Engineer: The target is the fungal Zn(2)-Cys(6) binuclear cluster domain protein from Rhizoctonia solani AG-3.

Target sequence: MYFTFLTVDIVPGYVRLRKALPSFLHLVGADSTLYSEHPNGNLFVSLPRTLGVPRNELKRFLMYDTATALVLGIPPLVEYGYDGECHPASHGLEWIHGTPLTLVQAIAQVNSWRAGSRVPLNDWRVLEGRVLAWEPGPIVPDDENPGTGDVARLAVQESWRHAVLIYIYMGMWSFIS

Starting minibinder: MSRLSPEEEERYERLLAKRYAPEELRTPGGPPRDVPEEEMERWERENGPTEEEDEELLRLVKESLRR

Folding the sequences together gives this model.
């Protein structure tokens, strides 16, 4: 119910995303393992743990907030924490809108660095290592056109890997110094 | 105080319910389903939370999550 107006759209409008934020936080609040209070009083939502919950509404919000912050160059709507690990394949949905959830986690962290997040963040070398080690799922033949889509899907996957690496280097290098 | 007062909790519940009313557009009593995005946005402006109400709802939900 909470995210019905966000369904069917590949990339929702920013206005719709902002209106979904209270519903997202309401859902997060139902599970105290998904959010924490920083010692200085700030609240943050665990991105790995929230991606691990079997609720597609939460995954879609995280994806849209991450993509919107990337495309528009604005801070994410939510302050995320990045401690812990998420294995998206074990939770049923690795790919959302052609983007693997593993790479979404790296993009989101760079977004947070660019926004000046006060939550502890991973070192850029950790992010680089995760992206380099990311293994796209096996190439599965397209039932409609076996073999013709596999090369294109692999090329898209490797393009995302390289784009995310570039994003890490450009975003993190400026904040490290 | 780290939690909502009883008055704030009641207001939070009212605003939350008002935010979810557009999801009933696919049920009897609401605007026709499959409307254009612009028409849906107009309906929400007329019947959903105002911008001030959305800001209050966001503040209340964030406060409800604090210690």
């Amino acid at each position: 119910m909470y995210f019905t107006f966000l369904t069917v759209d590949i990339v929702p409008g920013y206005v719709r995303l902002r209106k979904a934020l209270p519903s997202f936080l309401h859902l997060v609040g139902a599970d105290s393992t998904l959010y924490s209070e920083h010692p200085n009083g700030n609240l943050f939502v665990s991105l790995p743990r929230t991606l691990g919950v079997p609720r597609n509404e939460l995954k879609r919000f995280l994806m849209y907030d991450t993509a919107t912050a990337l495309v528009l160059g604005i801070p994410p709507l939510v302050e995320y924490g990045y401690d812990g690990e998420c294995h998206p394949a074990s939770h049923g949905l690795e790919w959302i809108h052609g983007t693997p959830l593993t790479l979404v986690q790296a993009i989101a962290q760079v977004n947070s660095w660019r926004a000046g997040s006060r939550v502890p963040l991973n070192d850029w070398r950790v992010l680089e290592g995760r992206v380099l080690a990311w293994e796209p799922g096996p190439i599965v033949p397209d039932d409609e056109n076996p073999g013709t889509g596999d090369v294109a899907r692999l090329a898209v996957q490797e393009s995302w890997r390289h784009a995310v690496l570039i994003y890490i280097y450009m975003g993190m290098w400026s904040f490290i110094s | 105080m780290s939690r909502l007062s009883p008055e704030e909790e009641e207001r939070y519940e009212r605003l939350l319910a008002k935010r979810y009313a557009p999801e009933e557009l696919r049920t009897p009593g609401g605007p026709p389903r499959d409307v254009p995005e612009e028409e849906m946005e107009r309906w929400e402006r007329e019947n959903g939370p105002t911008e001030e109400e959305d800001e209050e709802l966001l503040r209340l939900v964030k406060e409800s999550l604090r210690r």

Analyst: Every structure and every change in binding discussed here is computed, not measured.

Engineer: The first step changes the binder's Glu37 to Asp in helix 2, with Glu51 to Asp, Leu57 to Met and Leu65 to Phe in helix 3. What happens?

Analyst: Predicted affinity is much lower, and no reliable binding pose emerges. Glu37 had a salt bridge with target Arg16, Leu57 lay against target Pro22, and Leu65 against target Leu25, Tyr35 and Leu43. A shorter acid or reshaped hydrophobic side chains may fit poorly there. The starting design remains the incumbent.

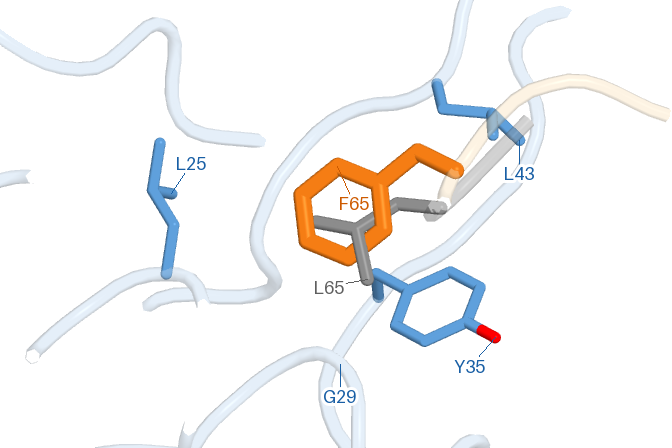
Leu65 to Phe near target Leu25, Tyr35 and Leu43, with the old side chain gray, the new one orange and target residues blue. Dashes in these pictures mark polar contacts in a single prediction; the description keeps to bonds found in a majority of the models.

Engineer: What about Glu23 to Arg and Arg26 to Ile in helix 1, with Glu44 to Pro in helix 2?

Analyst: Predicted affinity falls far, with no dependable pose. Only Glu44 reached the target, grazing its Lys19, so lost contacts explain little. Proline lacks the backbone hydrogen a helix needs and may disrupt helix 2.

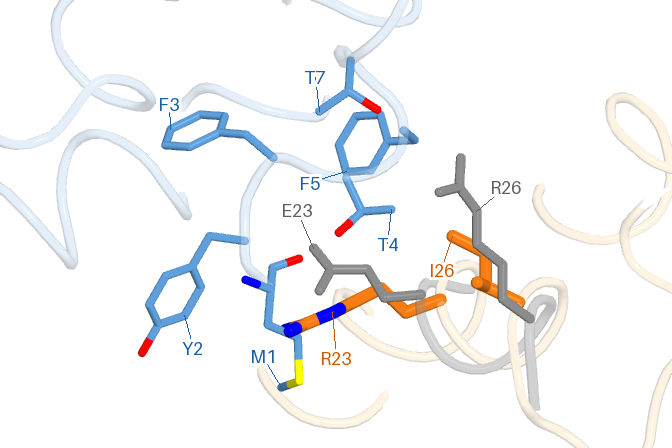
Glu23 to Arg and Arg26 to Ile, overlaid on the earlier pose near target Met1 through Phe5.

Engineer: And Tyr12 to Asn, Arg19 to Phe and Glu23 to Trp, all in helix 1?

Analyst: These give much lower predicted affinity and an uncertain placement. Tyr12 hydrogen-bonded to target His26, which the shorter Asn may not reach, and Arg19 rested against target Lys19. Glu23 had no stable contact to lose.

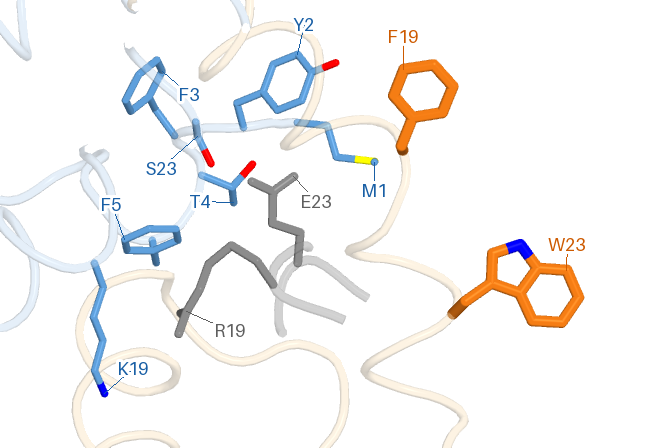
Glu23 to Trp and Arg19 to Phe, overlaid on the earlier pose near target Phe3, Lys19 and Ser23.

Engineer: Suppose helix 1 takes Arg19 to Asn, Glu23 to Trp and Thr27 to Phe.

Analyst: Predicted affinity is higher, making this the incumbent. Where Arg19 merely leaned on target Lys19, Asn19 hydrogen-bonds to that residue's backbone and to target Ser23. A small neutral amide plausibly suits this spot better than a positive charge beside a lysine. The pose shifts, and binder Asp54 pairs with target Lys19. Neither new aromatic has a stable contact in this pose, and the credit cannot be divided.

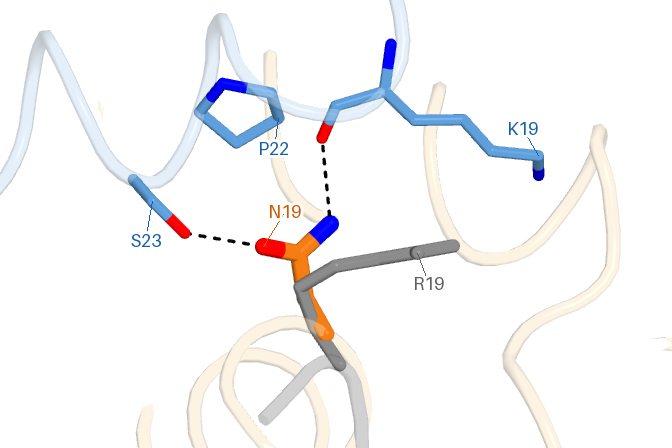
Arg19 to Asn beside target Lys19, Pro22 and Ser23.

Engineer: How do Tyr20 to Met in helix 1, Pro49 to Val in the loop before helix 3, and Lys62 to Leu within helix 3 fare?

Analyst: They raise predicted affinity and are carried forward. Met20 keeps the contact with target Ser23, Val49 still only brushes target Lys19, and Leu62 keeps target Leu25 while losing Leu43. The gain may come from salt bridges elsewhere: binder Glu44 gains target Arg16, Glu51 gains target Lys19, and Asp54 switches from target Lys19 to Arg18.

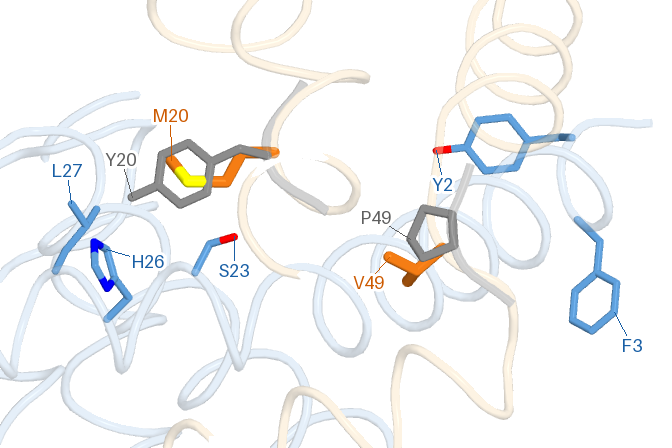
Tyr20 to Met and Pro49 to Val, with target Tyr2, Phe3, Ser23 and His26.

Engineer: What comes of Met20 to Tyr, Glu44 to Trp and Leu65 to Trp?

Analyst: Much lower predicted affinity, despite added contacts. Tyr20 hydrogen-bonds to target Lys19 and Ser23, and Trp65 spreads from target Tyr35 and Leu43 onto Leu25, Val28, Gly29 and Val45. But Trp44 gives up the salt bridge to target Arg16, and in the shifted pose Glu51 loses its bridges and Asn19 its bond to target Ser23. Extra bulk apparently does not repay those polar losses.

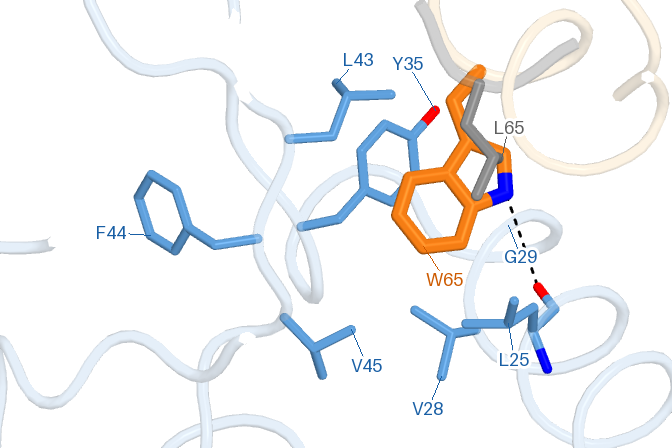
Leu65 to Trp among target Leu25, Val28, Tyr35, Leu43 and Val45.

Engineer: Take Met20 to Leu, with Glu51 to Asp, Asp54 to Glu and Val61 to Leu in helix 3.

Analyst: Predicted affinity drops sharply. Asp51 loses the salt bridges to target Arg18 and Lys19, although the longer Glu54 reaches both. Leu20 trades target Ser23 for Phe3. Leu61 meets target Pro22, Leu25 and His26 just as Val did, but neighbouring Leu62 leaves target Leu25. Even substitutions that preserve charge or hydrophobicity can alter reach and fit.

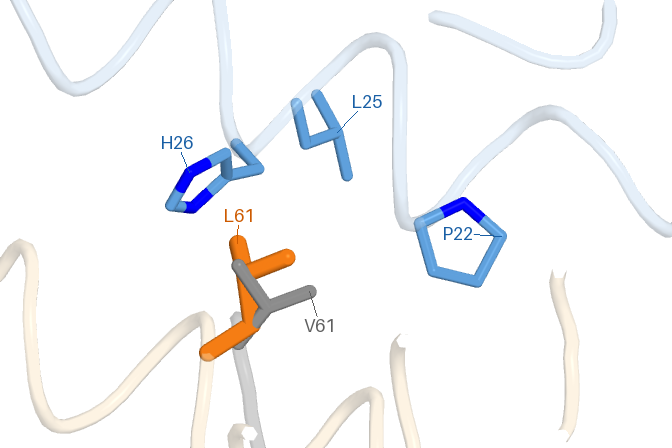
Val61 to Leu against target Pro22, Leu25 and His26.

Engineer: What of Glu44 to Lys, with the loop substitutions Arg33 to Lys and Val49 to Ala?

Analyst: The variant has lower predicted affinity. Lys44 puts a positive charge where an acid paired with target Arg16, and that contact disappears. Position 33 stays free, while Ala49 gains a backbone hydrogen bond to target Lys19. The binder shifts, also losing Glu51's bridges and Asn19's bond to target Ser23.

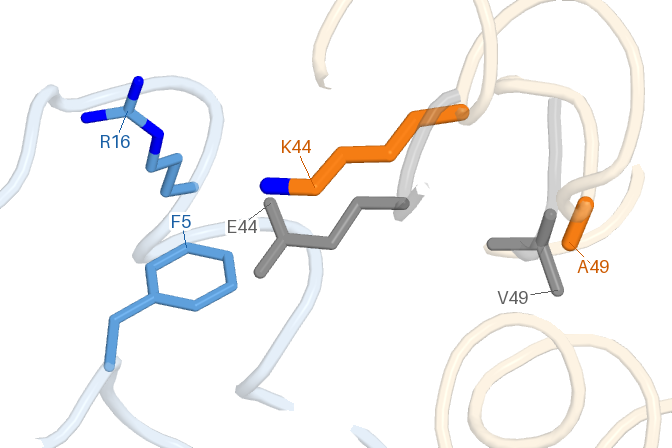
Glu44 to Lys and Val49 to Ala, with target Phe5 and Arg16.

Engineer: And Glu37 to Asp, Val49 to Ile, Glu51 to Asp and Leu65 to Val?

Analyst: Predicted affinity is lower here too. Asp37 loses target Arg16, and Asp51 keeps target Lys19 but loses Arg18, suggesting that glutamate's extra length matters. Val65 retains target Leu43 and exchanges Tyr35 for Gly29. Ile49 picks up target Tyr2, apparently without compensating.

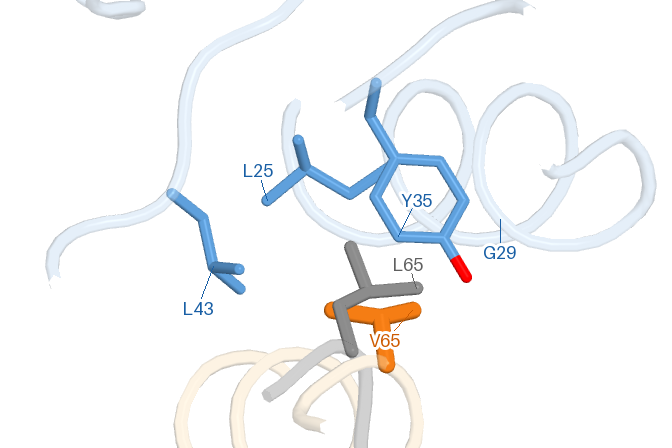
Leu65 to Val near target Leu25, Gly29, Tyr35 and Leu43.

Engineer: How about Leu16 to Phe, Met20 to Leu and Trp23 to Leu in helix 1, plus Glu44 to Asp?

Analyst: A large fall in predicted affinity follows, without a trustworthy pose. Leu16 sat against target His26, Met20 against target Ser23, and Glu44 bridged to target Arg16. Crowding by the ring or the shorter acid could contribute, but neither is tested alone.

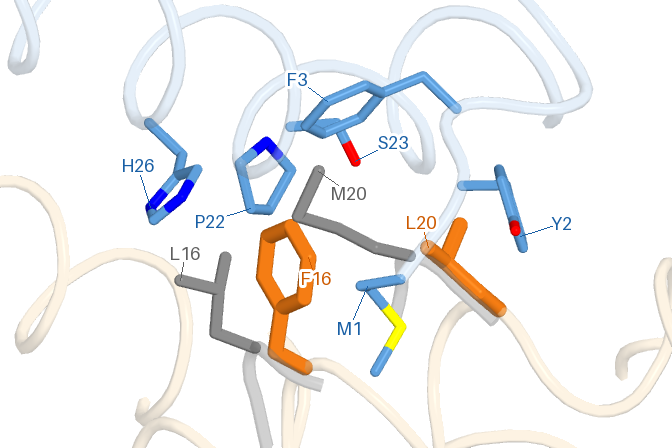
Leu16 to Phe and Met20 to Leu near target Pro22, Ser23 and His26.

Engineer: What happens with Pro22 to Phe in helix 1, and Pro28 to Ser, Pro32 to Lys and Asp34 to Phe in the following loop?

Analyst: Predicted affinity is higher, and this becomes the incumbent. None of the old residues had a stable target contact. Phe22 now lies against target Arg16 and Ala20, Ser28 and Lys32 graze target Arg60 and His97 respectively, and Phe34 stays free. The pose shifts, giving Asn19 and Met20 backbone hydrogen bonds with target Ser23, though Glu51 loses target Lys19 and Asp54 loses target Arg18. Removing prolines may let this stretch settle against the target.

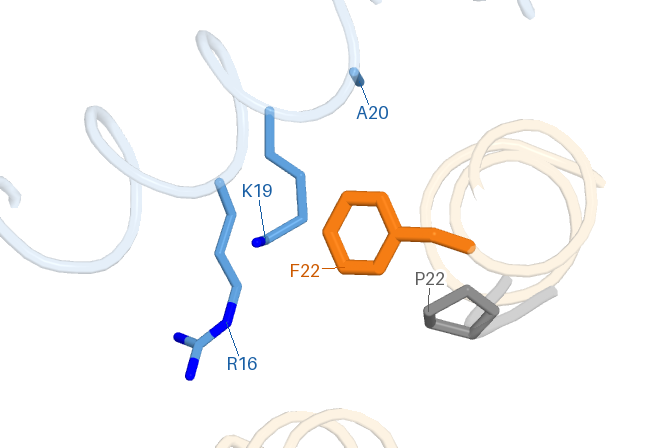
Pro22 to Phe beside target Arg16, Lys19 and Ala20.

Engineer: Then Met20 to Lys, Phe22 to Tyr and Glu44 to Met?

Analyst: That combination lowers predicted affinity. Lys20 keeps the backbone bond to target Ser23, but its side chain moves from target Ser23 and Leu27 to His26. Tyr22 adds a hydrogen bond to target Arg16's backbone, while neutral Met44 forfeits the salt bridge to that arginine. Binder Phe27 and Gly30 also lose contacts they had with target Arg60.

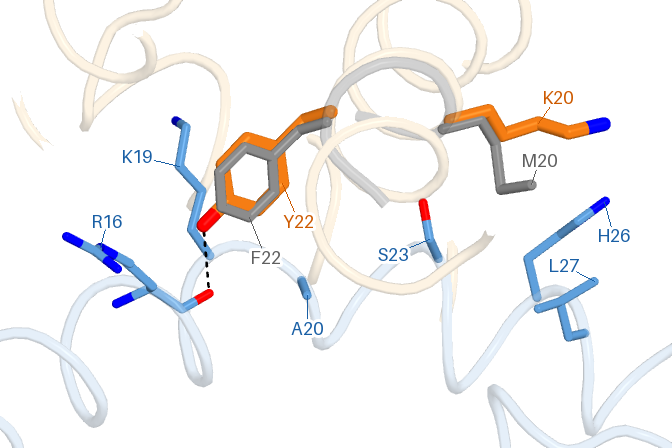
Phe22 to Tyr and Met20 to Lys, with target Arg16, Ala20, Ser23, His26 and Leu27.

Engineer: What about Trp23 to Val, Glu44 to Gln and, near the C-terminus, Arg66 to Phe?

Analyst: Predicted affinity is far lower, and the pose is unresolved. In the incumbent, Trp23 now nestles among target Ala20, Ser23, Phe24, Leu27, Glu57, Leu58 and Phe61, a largely hydrophobic surface that Val is probably too small to cover. Gln44 also removes the charge facing target Arg16, and Phe cannot offer a side-chain hydrogen bond where Arg66 met target Gly41's backbone.

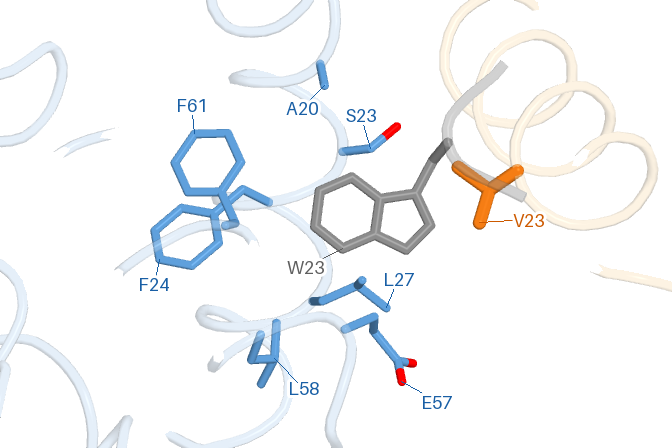
Trp23 to Val, overlaid on the earlier pose among target Ala20, Phe24, Leu27, Leu58 and Phe61.

Engineer: Consider Arg33 to Met, Glu44 to Lys and Leu62 to Lys.

Analyst: Predicted affinity goes down. Arg33 only skimmed target His97, whereas Met33 contacts target Gly13, Tyr64 and Arg16, and Lys62 still rests on target Leu25. The likelier costs are the missing salt bridge from position 44 to target Arg16 and the lost bond from binder Gly30 to target Arg60.

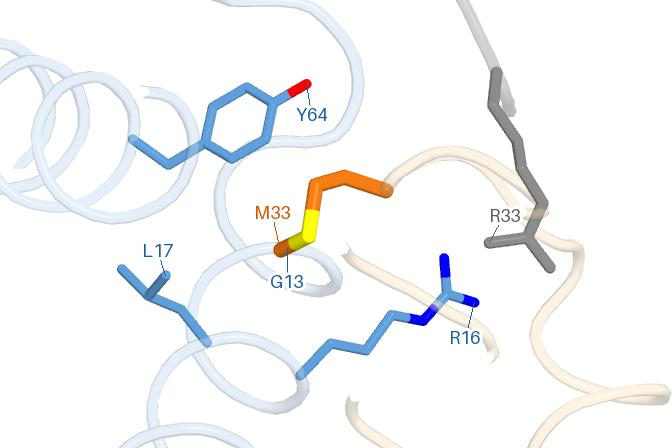
Arg33 to Met near target Gly13, Arg16 and Tyr64, with the old binder overlaid on the new pose.

Engineer: And Phe27 to Lys, Val61 to Leu and Leu65 to Met?

Analyst: The result is much lower predicted affinity. Phe27 lay among target Leu17, Ala20, Arg60, Phe61 and Tyr64, and Lys holds none of them, as might be expected of a charge in an aromatic's place. Leu61 keeps Val's partners, but Met65 loses target Leu25 and Leu43. The shifted pose also costs Asn19 hydrogen bonds and brings binder Arg26 near the like-charged target Arg16.

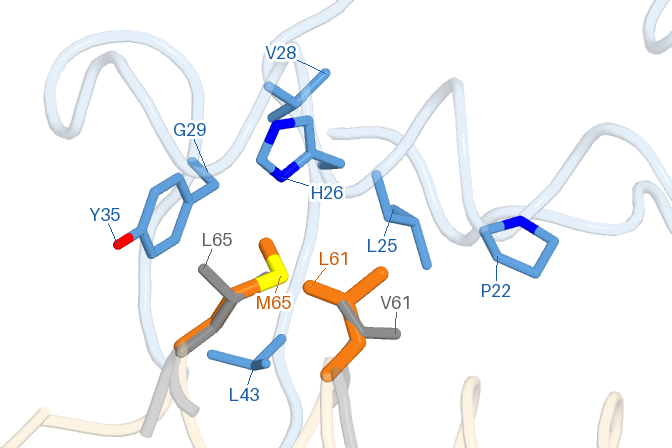
Leu65 to Met and Val61 to Leu along target Pro22, Leu25, His26, Tyr35 and Leu43.

Engineer: What if Phe27 to Lys comes with Arg33 to Ser and Glu44 to Ser?

Analyst: Again predicted affinity is far lower. Lys27 only grazes target Glu57 and Arg60. Ser33 gains a backbone bond to target Arg16, but Ser44 loses the salt bridge there, and the binder moves, breaking backbone bonds with target Ser23. Both Lys27 variants thus point to the ring's importance, though neither isolates it.

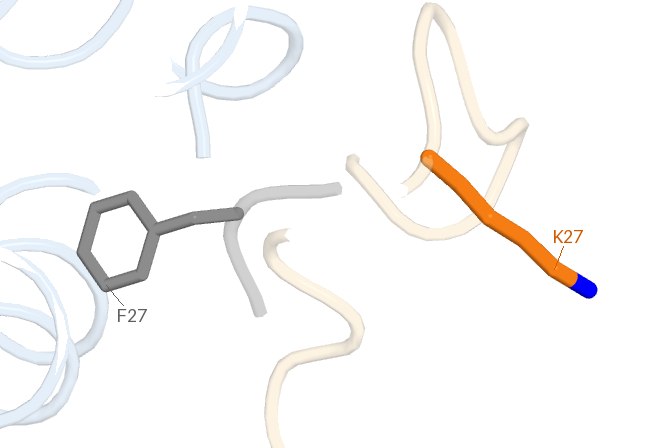
Phe27 to Lys, with the old binder overlaid on the new pose and no target residue near enough to draw.

Engineer: How do Asn19 to Val, Glu51 to Ser and Leu58 to Phe do?

Analyst: They leave predicted affinity much lower, with no credible pose. Val has no amide for hydrogen bonding to target Lys19 and Ser23, and Ser has no charge for target Arg18. Phe may be too bulky where Leu58, in helix 3, met target Leu21 and Pro22.

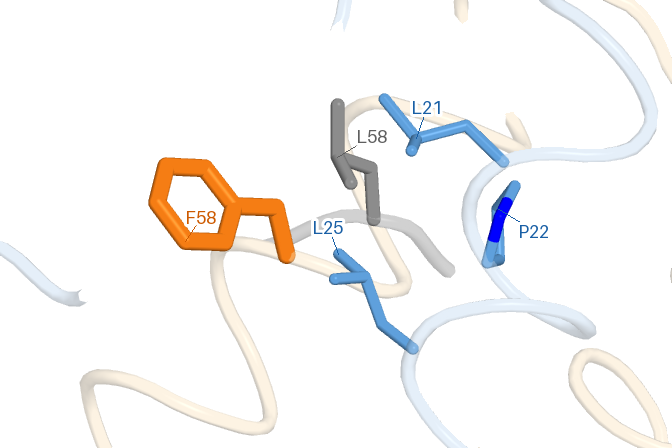
Leu58 to Phe, overlaid on the earlier pose beside target Leu21, Pro22 and Leu25.

Engineer: And Asn19 to His, Glu51 to Leu, Val61 to Glu and Leu65 to Val?

Analyst: Predicted affinity falls steeply, and the binder cannot be placed reliably. His can hydrogen-bond but is shaped differently from Asn, and Leu51 cannot pair with target Arg18. Glu61 brings a charge to the hydrophobic contact with target Pro22 and Leu25, while Val65 shortens a side chain that spanned target Leu25 to Leu43.

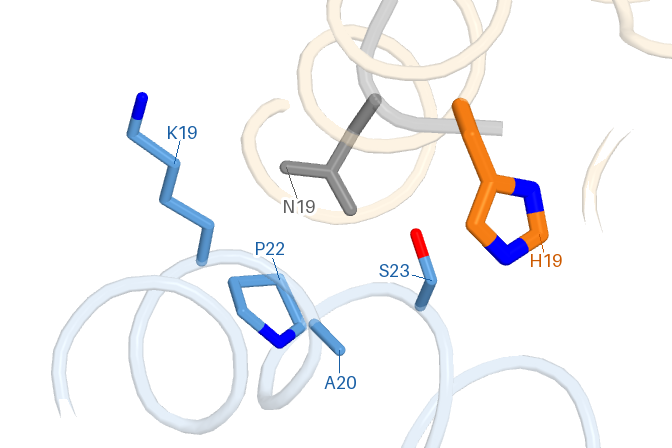
Asn19 to His near target Lys19, Ala20, Pro22 and Ser23.

Engineer: Which design comes out best overall?

Analyst: The incumbent from the eleventh step, which also carries the substitutions of the fourth and fifth. Its predicted affinity is much higher than the starting design's, and its interface is modelled with confidence.

Final sequence: MSRLSPEEEERYERLLAKNMAFWELRFSGGPKRFVPEEEMERWERENGVTEEEDEELLRLVLESLRR

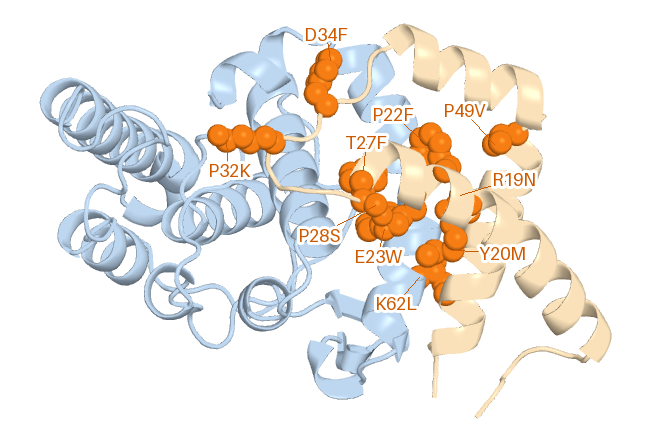
The whole final complex, with the target pale blue, the binder pale orange and side chains that differ from the start as orange spheres.

Engineer: So what does this target want from a binder?

Analyst: The predictions favor aromatics in binder helix 1: Phe22 against target Arg16 and Ala20, Trp23 by target Phe24, Leu27 and Phe61, and Phe27 by target Leu17, Phe61 and Tyr64. Nearby, they favor the small amide of Asn19 at target Lys19 and Ser23, with Met20 alongside, and Tyr12 and Leu16 at target His26.

On helix 3 they favor aliphatic Leu57, Leu58, Val61, Leu62 and Leu65 along target Leu21, Pro22, Leu25, Tyr35 and Leu43, followed by Arg66 bonding to target Gly41. The target's basic residues call for acids of suitable reach: Glu37 and Glu44 for Arg16, Glu51 for Arg18 and Asp54 for Lys19.

They disfavor shortening those glutamates or removing their charge, shrinking Trp23, putting a charge at binder position 27 or 61, and resizing Leu58, Val61 or Leu65 just to add contacts. Because substitutions always come in groups, each preference is an inference about its position.